Side-chain swaps in a minibinder against a cytochrome c domain

The target was a cytochrome c domain-containing protein from Pseudomonadota: MKTHPWLTPLVFCCALPVQADGLSATRQQELTRFVRQECGFCHGLKLTGGLGSSLSAEAMKDKPAETLTAAILHGIPGTAMPGWAPHLNEADVAWIVQQLQKGFPE

The starting binder had 71 residues: MQVTIGAFRLDLERDGPTRTVRVRRIADGAVVLEVERDEEEQSLSIDPDLSPAERAAAIRAAMEGYHIANQ

Here is the predicted structure of the unmutated complex.
Amino acid sequence: MKTHPWLTPLVFCCALPVQADGLSATRQQELTRFVRQECGFCHGLKLTGGLGSSLSAEAMKDKPAETLTAAILHGIPGTAMPGWAPHLNEADVAWIVQQLQKGFPE
Amino acid sequence: MQVTIGAFRLDLERDGPTRTVRVRRIADGAVVLEVERDEEEQSLSIDPDLSPAERAAAIRAAMEGYHIANQ
């Protein structure tokens, strides 16, 4: 492994890519699985709807990101949508919203 | 295994990677929601005649029960 930082900071294996949202690659992977398994309970394992509405990019792209963030952090009172705040912080939720609006991975 | 959550009693089952959660209303013993899932597939049914409040409560109980069963 070379320690030389390329201008385009190459690789460190394994390399340390700059995290687009400030979350580590490991955290992003954890959140991807979390969303599939936890949100997928109501929204479908493919996030295309079920007991809850679709979370597809088409359904999400026109909603204000702040509205989506608040719904995930705090839930929607009077509905089955729970708040996720102790399990997810604001940075986690911001990343999740960004991914939902552009097309959630996997 | 059985747990009680609010007005519901839940039957929790494990079969390999598959988890089954049945949500039974305590007041009359009726099964109002059932889910069977693993990481790849999910089958879920719910009594369509539940009031909105009872539907939300049953769904939240099922989520909690799945979490317990998946420990």

The site comprised a helical stretch of the target around Phe41 and loops carrying Leu45, Leu51 and Thr79 through Trp84. The binder met it with two strands and a helix. Every structure and effect described here came from computational prediction, and none was confirmed by experiment.

Variant 1 swapped the binder's helical Tyr66 to Trp and was predicted to destabilize the complex. Tyrosine had rested against target Phe41, whereas the tryptophan variant could not be placed reliably. The larger double ring may not have fitted there.

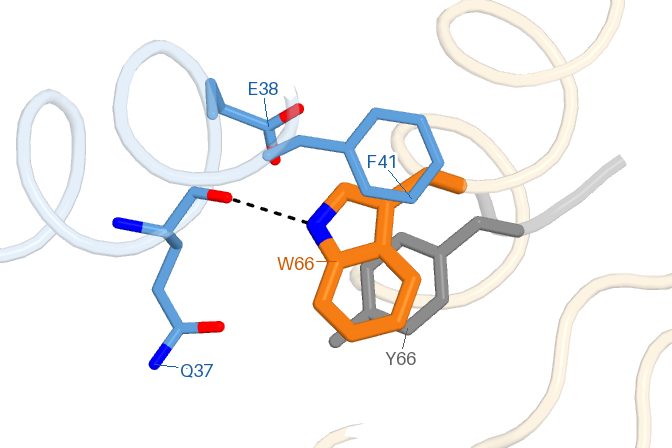
Tyr66 to Trp near target Gln37, Glu38 and Phe41, with the old side chain gray, the new one orange and target residues blue. These views use one predicted model apiece and draw its polar contacts as dashes; the text counts only contacts that most of the models share.

Variant 2 changed Ala56 to Trp, also in the helix, and predicted binding was weaker. Alanine had lain against target Thr79 and Ala80; with tryptophan, the binding arrangement became uncertain. So bulky a group probably crowded that loop. The starting design remained the current lead.

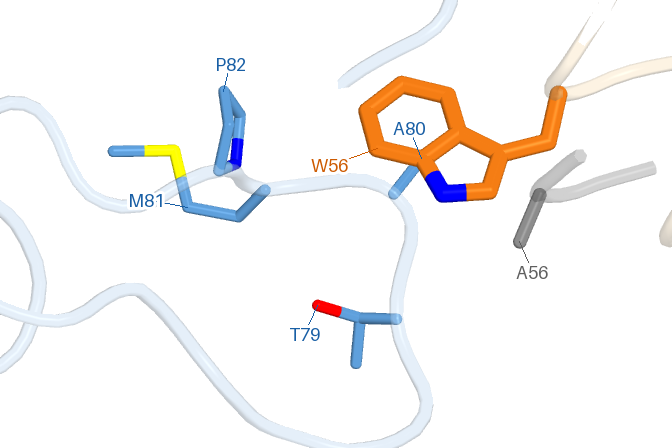
Ala56 to Trp beside target Thr79, Ala80, Met81 and Pro82.

Variant 3 combined Leu44 to His, on a strand, with Met63 to Phe, in the helix. It was superior by the score and became the current lead. His44 kept leucine's contact with target Leu51 and added Gly50. Phe63 retained methionine's contacts with target Phe41 and Trp84 and reached Glu38, and its ring plausibly suited those aromatic neighbors. Elsewhere, binder Leu33 met target Leu51, while binder Glu39 lost its salt bridge to target Arg33 and its contacts with Gln37. Neither swap could be credited alone.

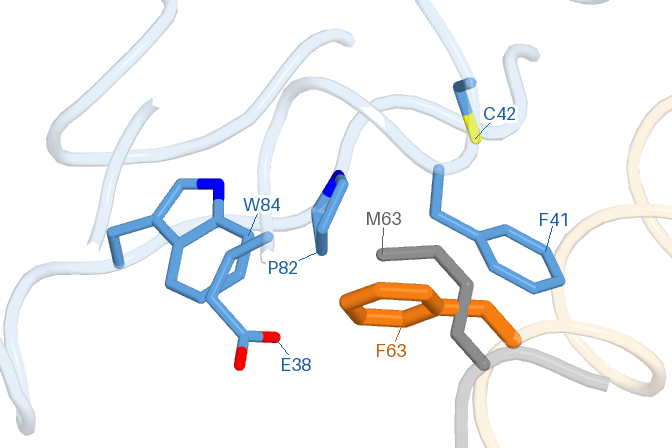
Met63 to Phe among target Glu38, Phe41, Cys42, Pro82 and Trp84.

Variant 4 paired Leu33 to Ile with Asp49 to Asn. Predicted binding was stronger, and both swaps were carried forward. Strand residue 33 still touched target Leu51, and loop residue 49 made no lasting target contact in either form. Binder Val21 and Val35 gained contacts with target Phe41 and Leu51, respectively, while binder Gln42 stopped nestling against Phe41 and Ala56 left Ala80. Isoleucine favors strands and may have settled the sheet, although the pairing left the cause open.

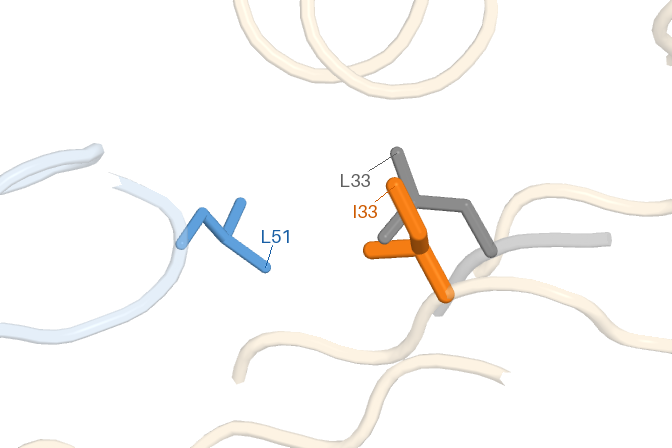
Leu33 to Ile beside target Leu51.

Variant 5, Gly29 to Asp, left the score essentially unchanged and was not kept. Neither residue engaged the target from this binder loop, which probably explained why the added charge mattered little.

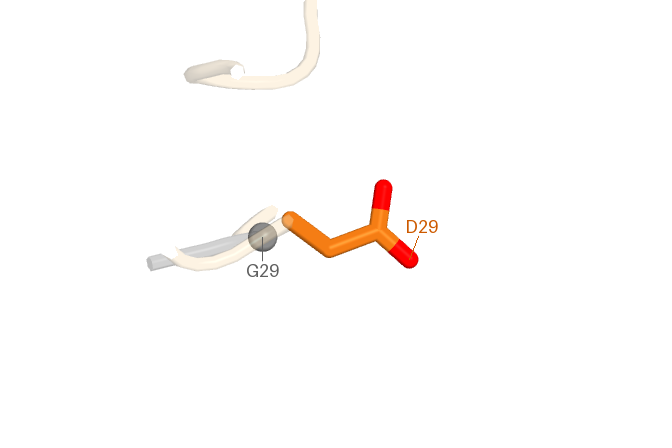
Gly29 to Asp, with no target residue near enough to draw.

Variant 6 made the swaps Ile33 to Val and Tyr66 to Phe, and it scored level with the current lead, which stayed. Val33 still met target Leu51, and Phe66 still met target Phe41, suggesting that the tyrosine hydroxyl was dispensable. Binder Val21 and Val35 lost their newly gained contacts, Gln42 regained its close fit against Phe41, and binder Arg37 traded a hydrogen bond to the target's Arg36 backbone for one to Gln37.

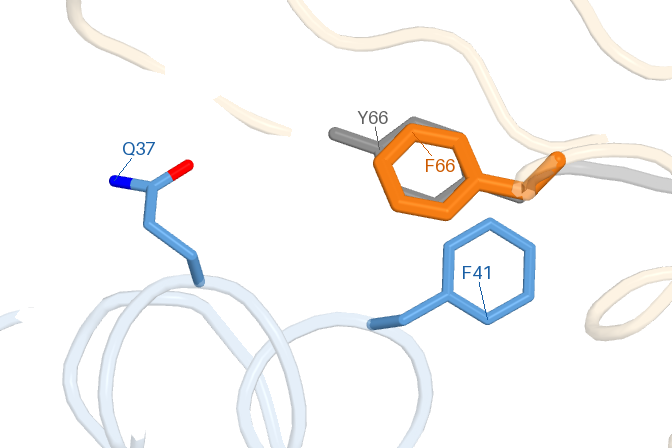
Tyr66 to Phe near target Gln37 and Phe41.

In variant 7, Glu41 to Ser made no appreciable difference to predicted binding and was dropped. Both side chains only grazed target Leu45 from a binder loop, so glutamate's length and charge apparently contributed little.

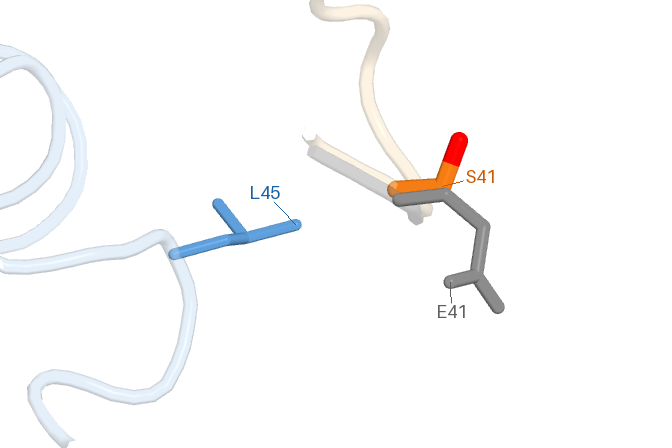
Binder Glu41 to Ser near target Leu45.

Variant 8 carried two helix swaps, Ala56 to His and Ile59 to Val. It was comparable by the score and did not replace the current lead. His56 touched target Thr79 as alanine had, and Val59 preserved isoleucine's contacts with target Leu51 and Ala80. Position 56 thus seemed to accept a ring smaller than tryptophan's, at least alongside a shorter hydrophobic residue at 59.

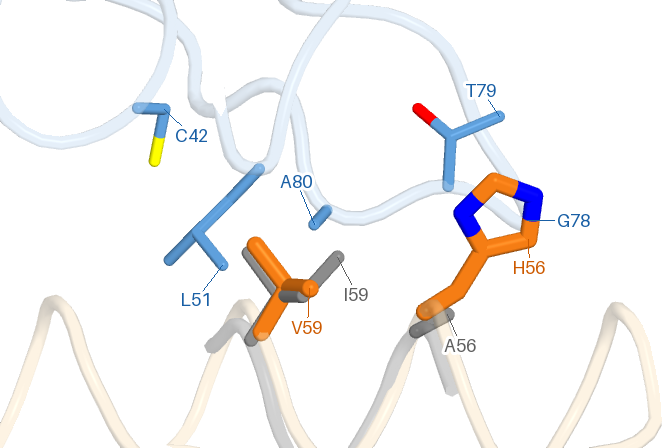
Ile59 to Val and Ala56 to His near target Cys42, Leu51, Gly78, Thr79 and Ala80.

Variant 9, with Gln42 to Thr and Ile59 to Arg, was predicted to destabilize the complex severely. No dependable arrangement emerged. From its strand, binder Gln42 had hydrogen-bonded to the backbone of target Gly40 and Phe41 and lain against Gly44 and Leu45, a reach that threonine probably lacked. Arginine brought a charge where isoleucine had met nonpolar Leu51 and Ala80. Either swap could have been responsible.

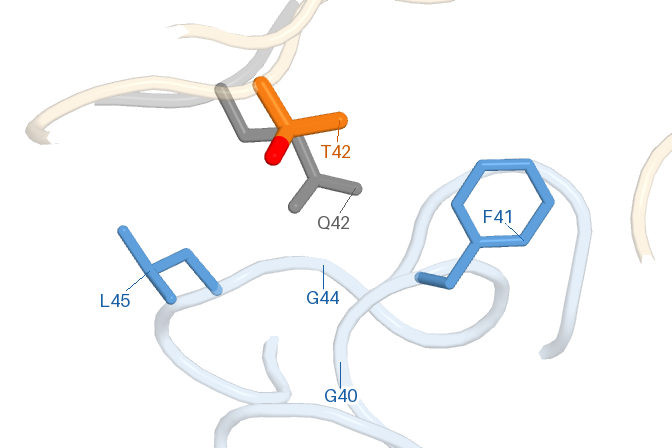
Binder Gln42 to Thr near target Gly40, Phe41, Gly44 and Leu45.

For variant 10, Arg37 to His with Ala62 to Leu, predicted binding was much weaker. The binder's position on the target was again unresolved. Its strand residue Arg37 had hydrogen-bonded to the backbone of target Arg36 and Gln37 while leaning on Phe41, a double role that the shorter histidine would struggle to fill. Helical Ala62 had also touched Phe41, where leucine may have been too large.

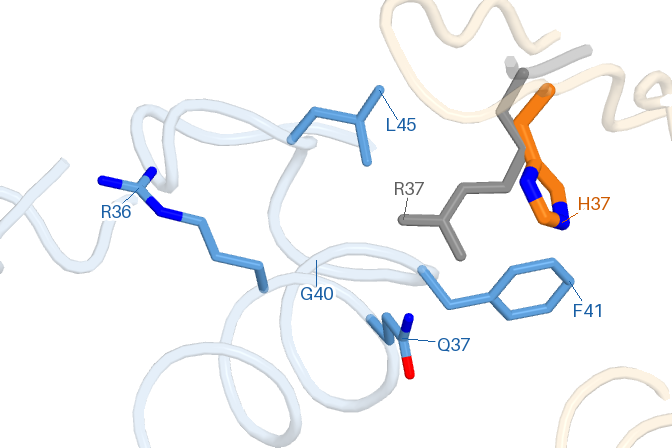
Binder Arg37 to His near target Arg36, Gln37, Gly40, Phe41 and Leu45.

Variant 11 joined Arg60 to Ile with Ala62 to Thr and was far inferior by the score. Ile60 kept the contact with target Ala80 but could not make arginine's hydrogen bond to the Thr79 backbone. Thr62 still touched target Phe41, although binder Val21 no longer did. The lost bond, the branched polar group beside Phe41, or both could have caused the decline.

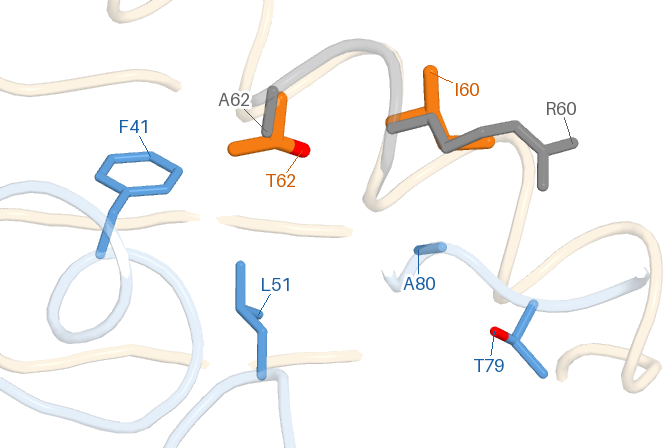
Arg60 to Ile and Ala62 to Thr near target Phe41, Leu51, Thr79 and Ala80.

Variant 12 introduced Glu41 to Ile and His44 to Trp, which together were predicted to destabilize the complex. Binder Ile41 merely brushed target Leu45, as glutamate had. Trp44 kept histidine's contacts with target Gly50 and Leu51 and added Gly49. The contacts did not explain the decline, and touching more of the target had not ensured a better result.

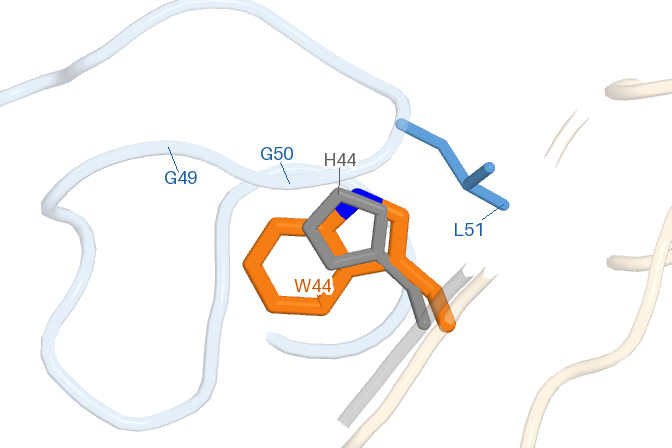
His44 to Trp beside target Gly49, Gly50 and Leu51.

Variant 13 changed Ala69 to Leu near the end of the helix. Predicted binding was much stronger, and this became the current lead. Neither residue held a steady contact with the target, but binder Gln42 gained a hydrogen bond to the backbone of target Leu45. The effect therefore seemed indirect. Leucine might have steadied the binder's own fold, though the contacts did not establish this.

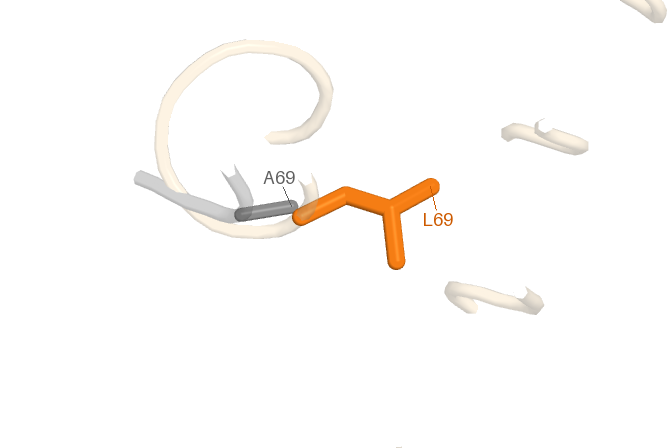
Ala69 to Leu, with no target residue within drawing range.

Variant 14, Tyr66 to Met, scored far below the current lead. Methionine still touched target Phe41, yet binder Val21 lost that residue, and binder Ile33 and Val35 both lost target Leu51. A rigid single ring at position 66 may have supported the neighboring strand contacts better than a flexible chain.

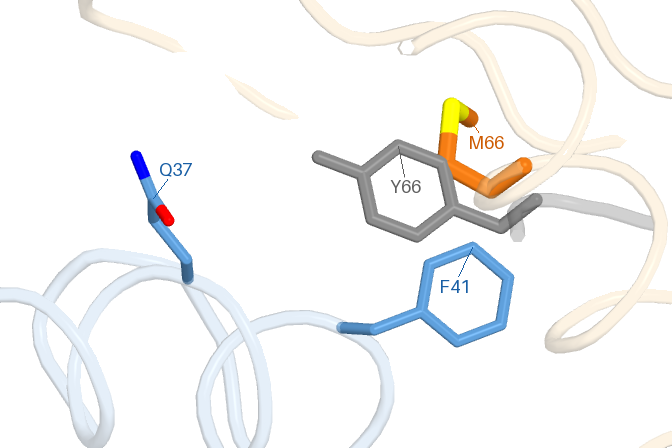
Tyr66 to Met beside target Gln37 and Phe41.

Variant 15 combined Ala62 to Lys with Phe63 to Met and was predicted to destabilize the complex greatly. It yielded no trustworthy placement. Ala62 had touched target Phe41, and Phe63 had contacted target Glu38, Phe41, Pro82 and Trp84. Methionine had been compatible with a defined interface in the starting design, which cast suspicion on the long, charged lysine without isolating its effect.

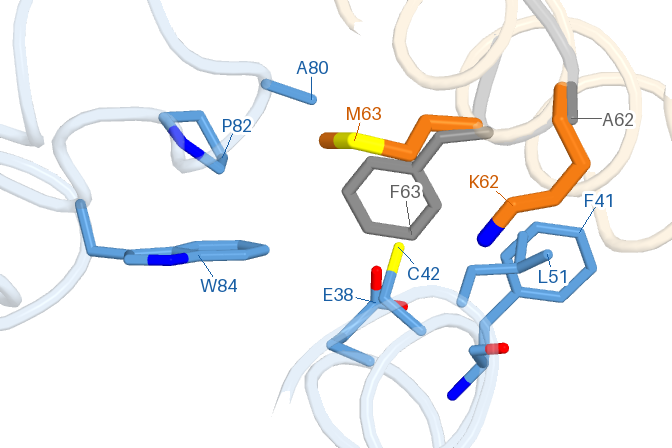
Phe63 to Met and Ala62 to Lys, overlaid on the earlier design's pose, near target Glu38, Phe41, Cys42, Leu51, Ala80, Pro82 and Trp84.

With Ile33 to Leu and Tyr66 to Met, variant 16 had much weaker predicted binding. Leu33 held target Leu51, Met66 touched target Phe41, and binder Ala56 regained Ala80. However, binder Val21 left Phe41, Val35 left Leu51, and Arg37 lost its bond to the target's Arg36 backbone. Methionine had been very costly on its own, and leucine did not compensate.

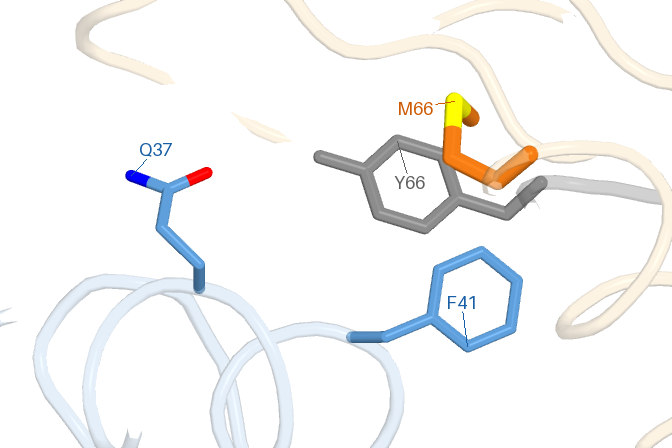
Tyr66 to Met in the double variant, near target Gln37 and Phe41.

Variant 17, Phe63 to Glu, was greatly inferior by the score. Glutamate kept target Phe41 and touched Cys42 but gave up Glu38, Pro82 and Trp84. A carboxylate was probably ill suited to these largely nonpolar surroundings, and target Glu38 may also have repelled it.

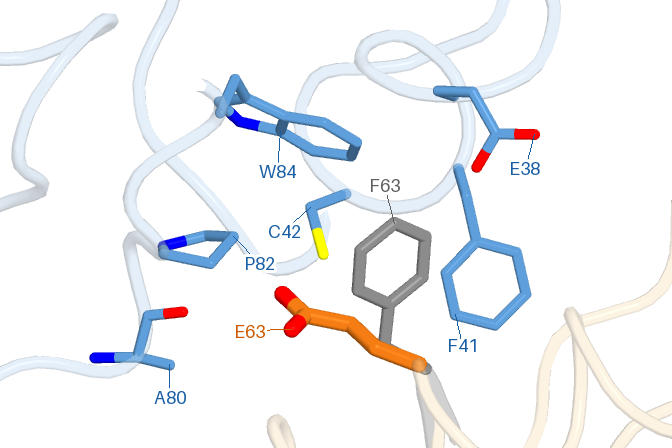
Phe63 to Glu among target Glu38, Phe41, Cys42, Ala80, Pro82 and Trp84.

The best design was variant 13, carrying Leu33 to Ile, Leu44 to His, Asp49 to Asn, Met63 to Phe and Ala69 to Leu. It was far superior to the start by the score, with a confidently modelled interface: MQVTIGAFRLDLERDGPTRTVRVRRIADGAVVIEVERDEEEQSHSIDPNLSPAERAAAIRAAFEGYHILNQ

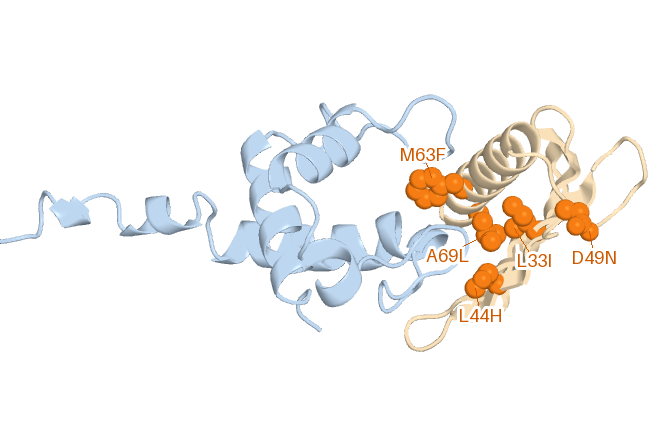
The final complex, with the target pale blue, the binder pale orange and the side chains that differ from the start as orange spheres.

Overall, the predictions favored a binder that enclosed target Phe41 with Val21, Val35, a small Ala62 and aromatic rings at 63 and 66, with Phe63 also reaching target Pro82 and Trp84. Target Leu51 was covered by the binder's hydrophobic Ile33, Val35, Ile46 and Ile59, together with His44. Long polar side chains at binder Arg37, Gln42 and Arg60 bonded to the target's backbone, and binder His67 bonded to target Glu38. Leucine was strongly favored at binder position 69 despite making no steady target contact.

Among binder swaps, the predictions disfavored tryptophan at 56 or 66, methionine at 66 and glutamate at 63. On the less certain evidence of paired swaps, they also argued against enlarging Ala62, placing a charge at 59, putting tryptophan at 44, or shortening the side chains that bonded to the target's backbone.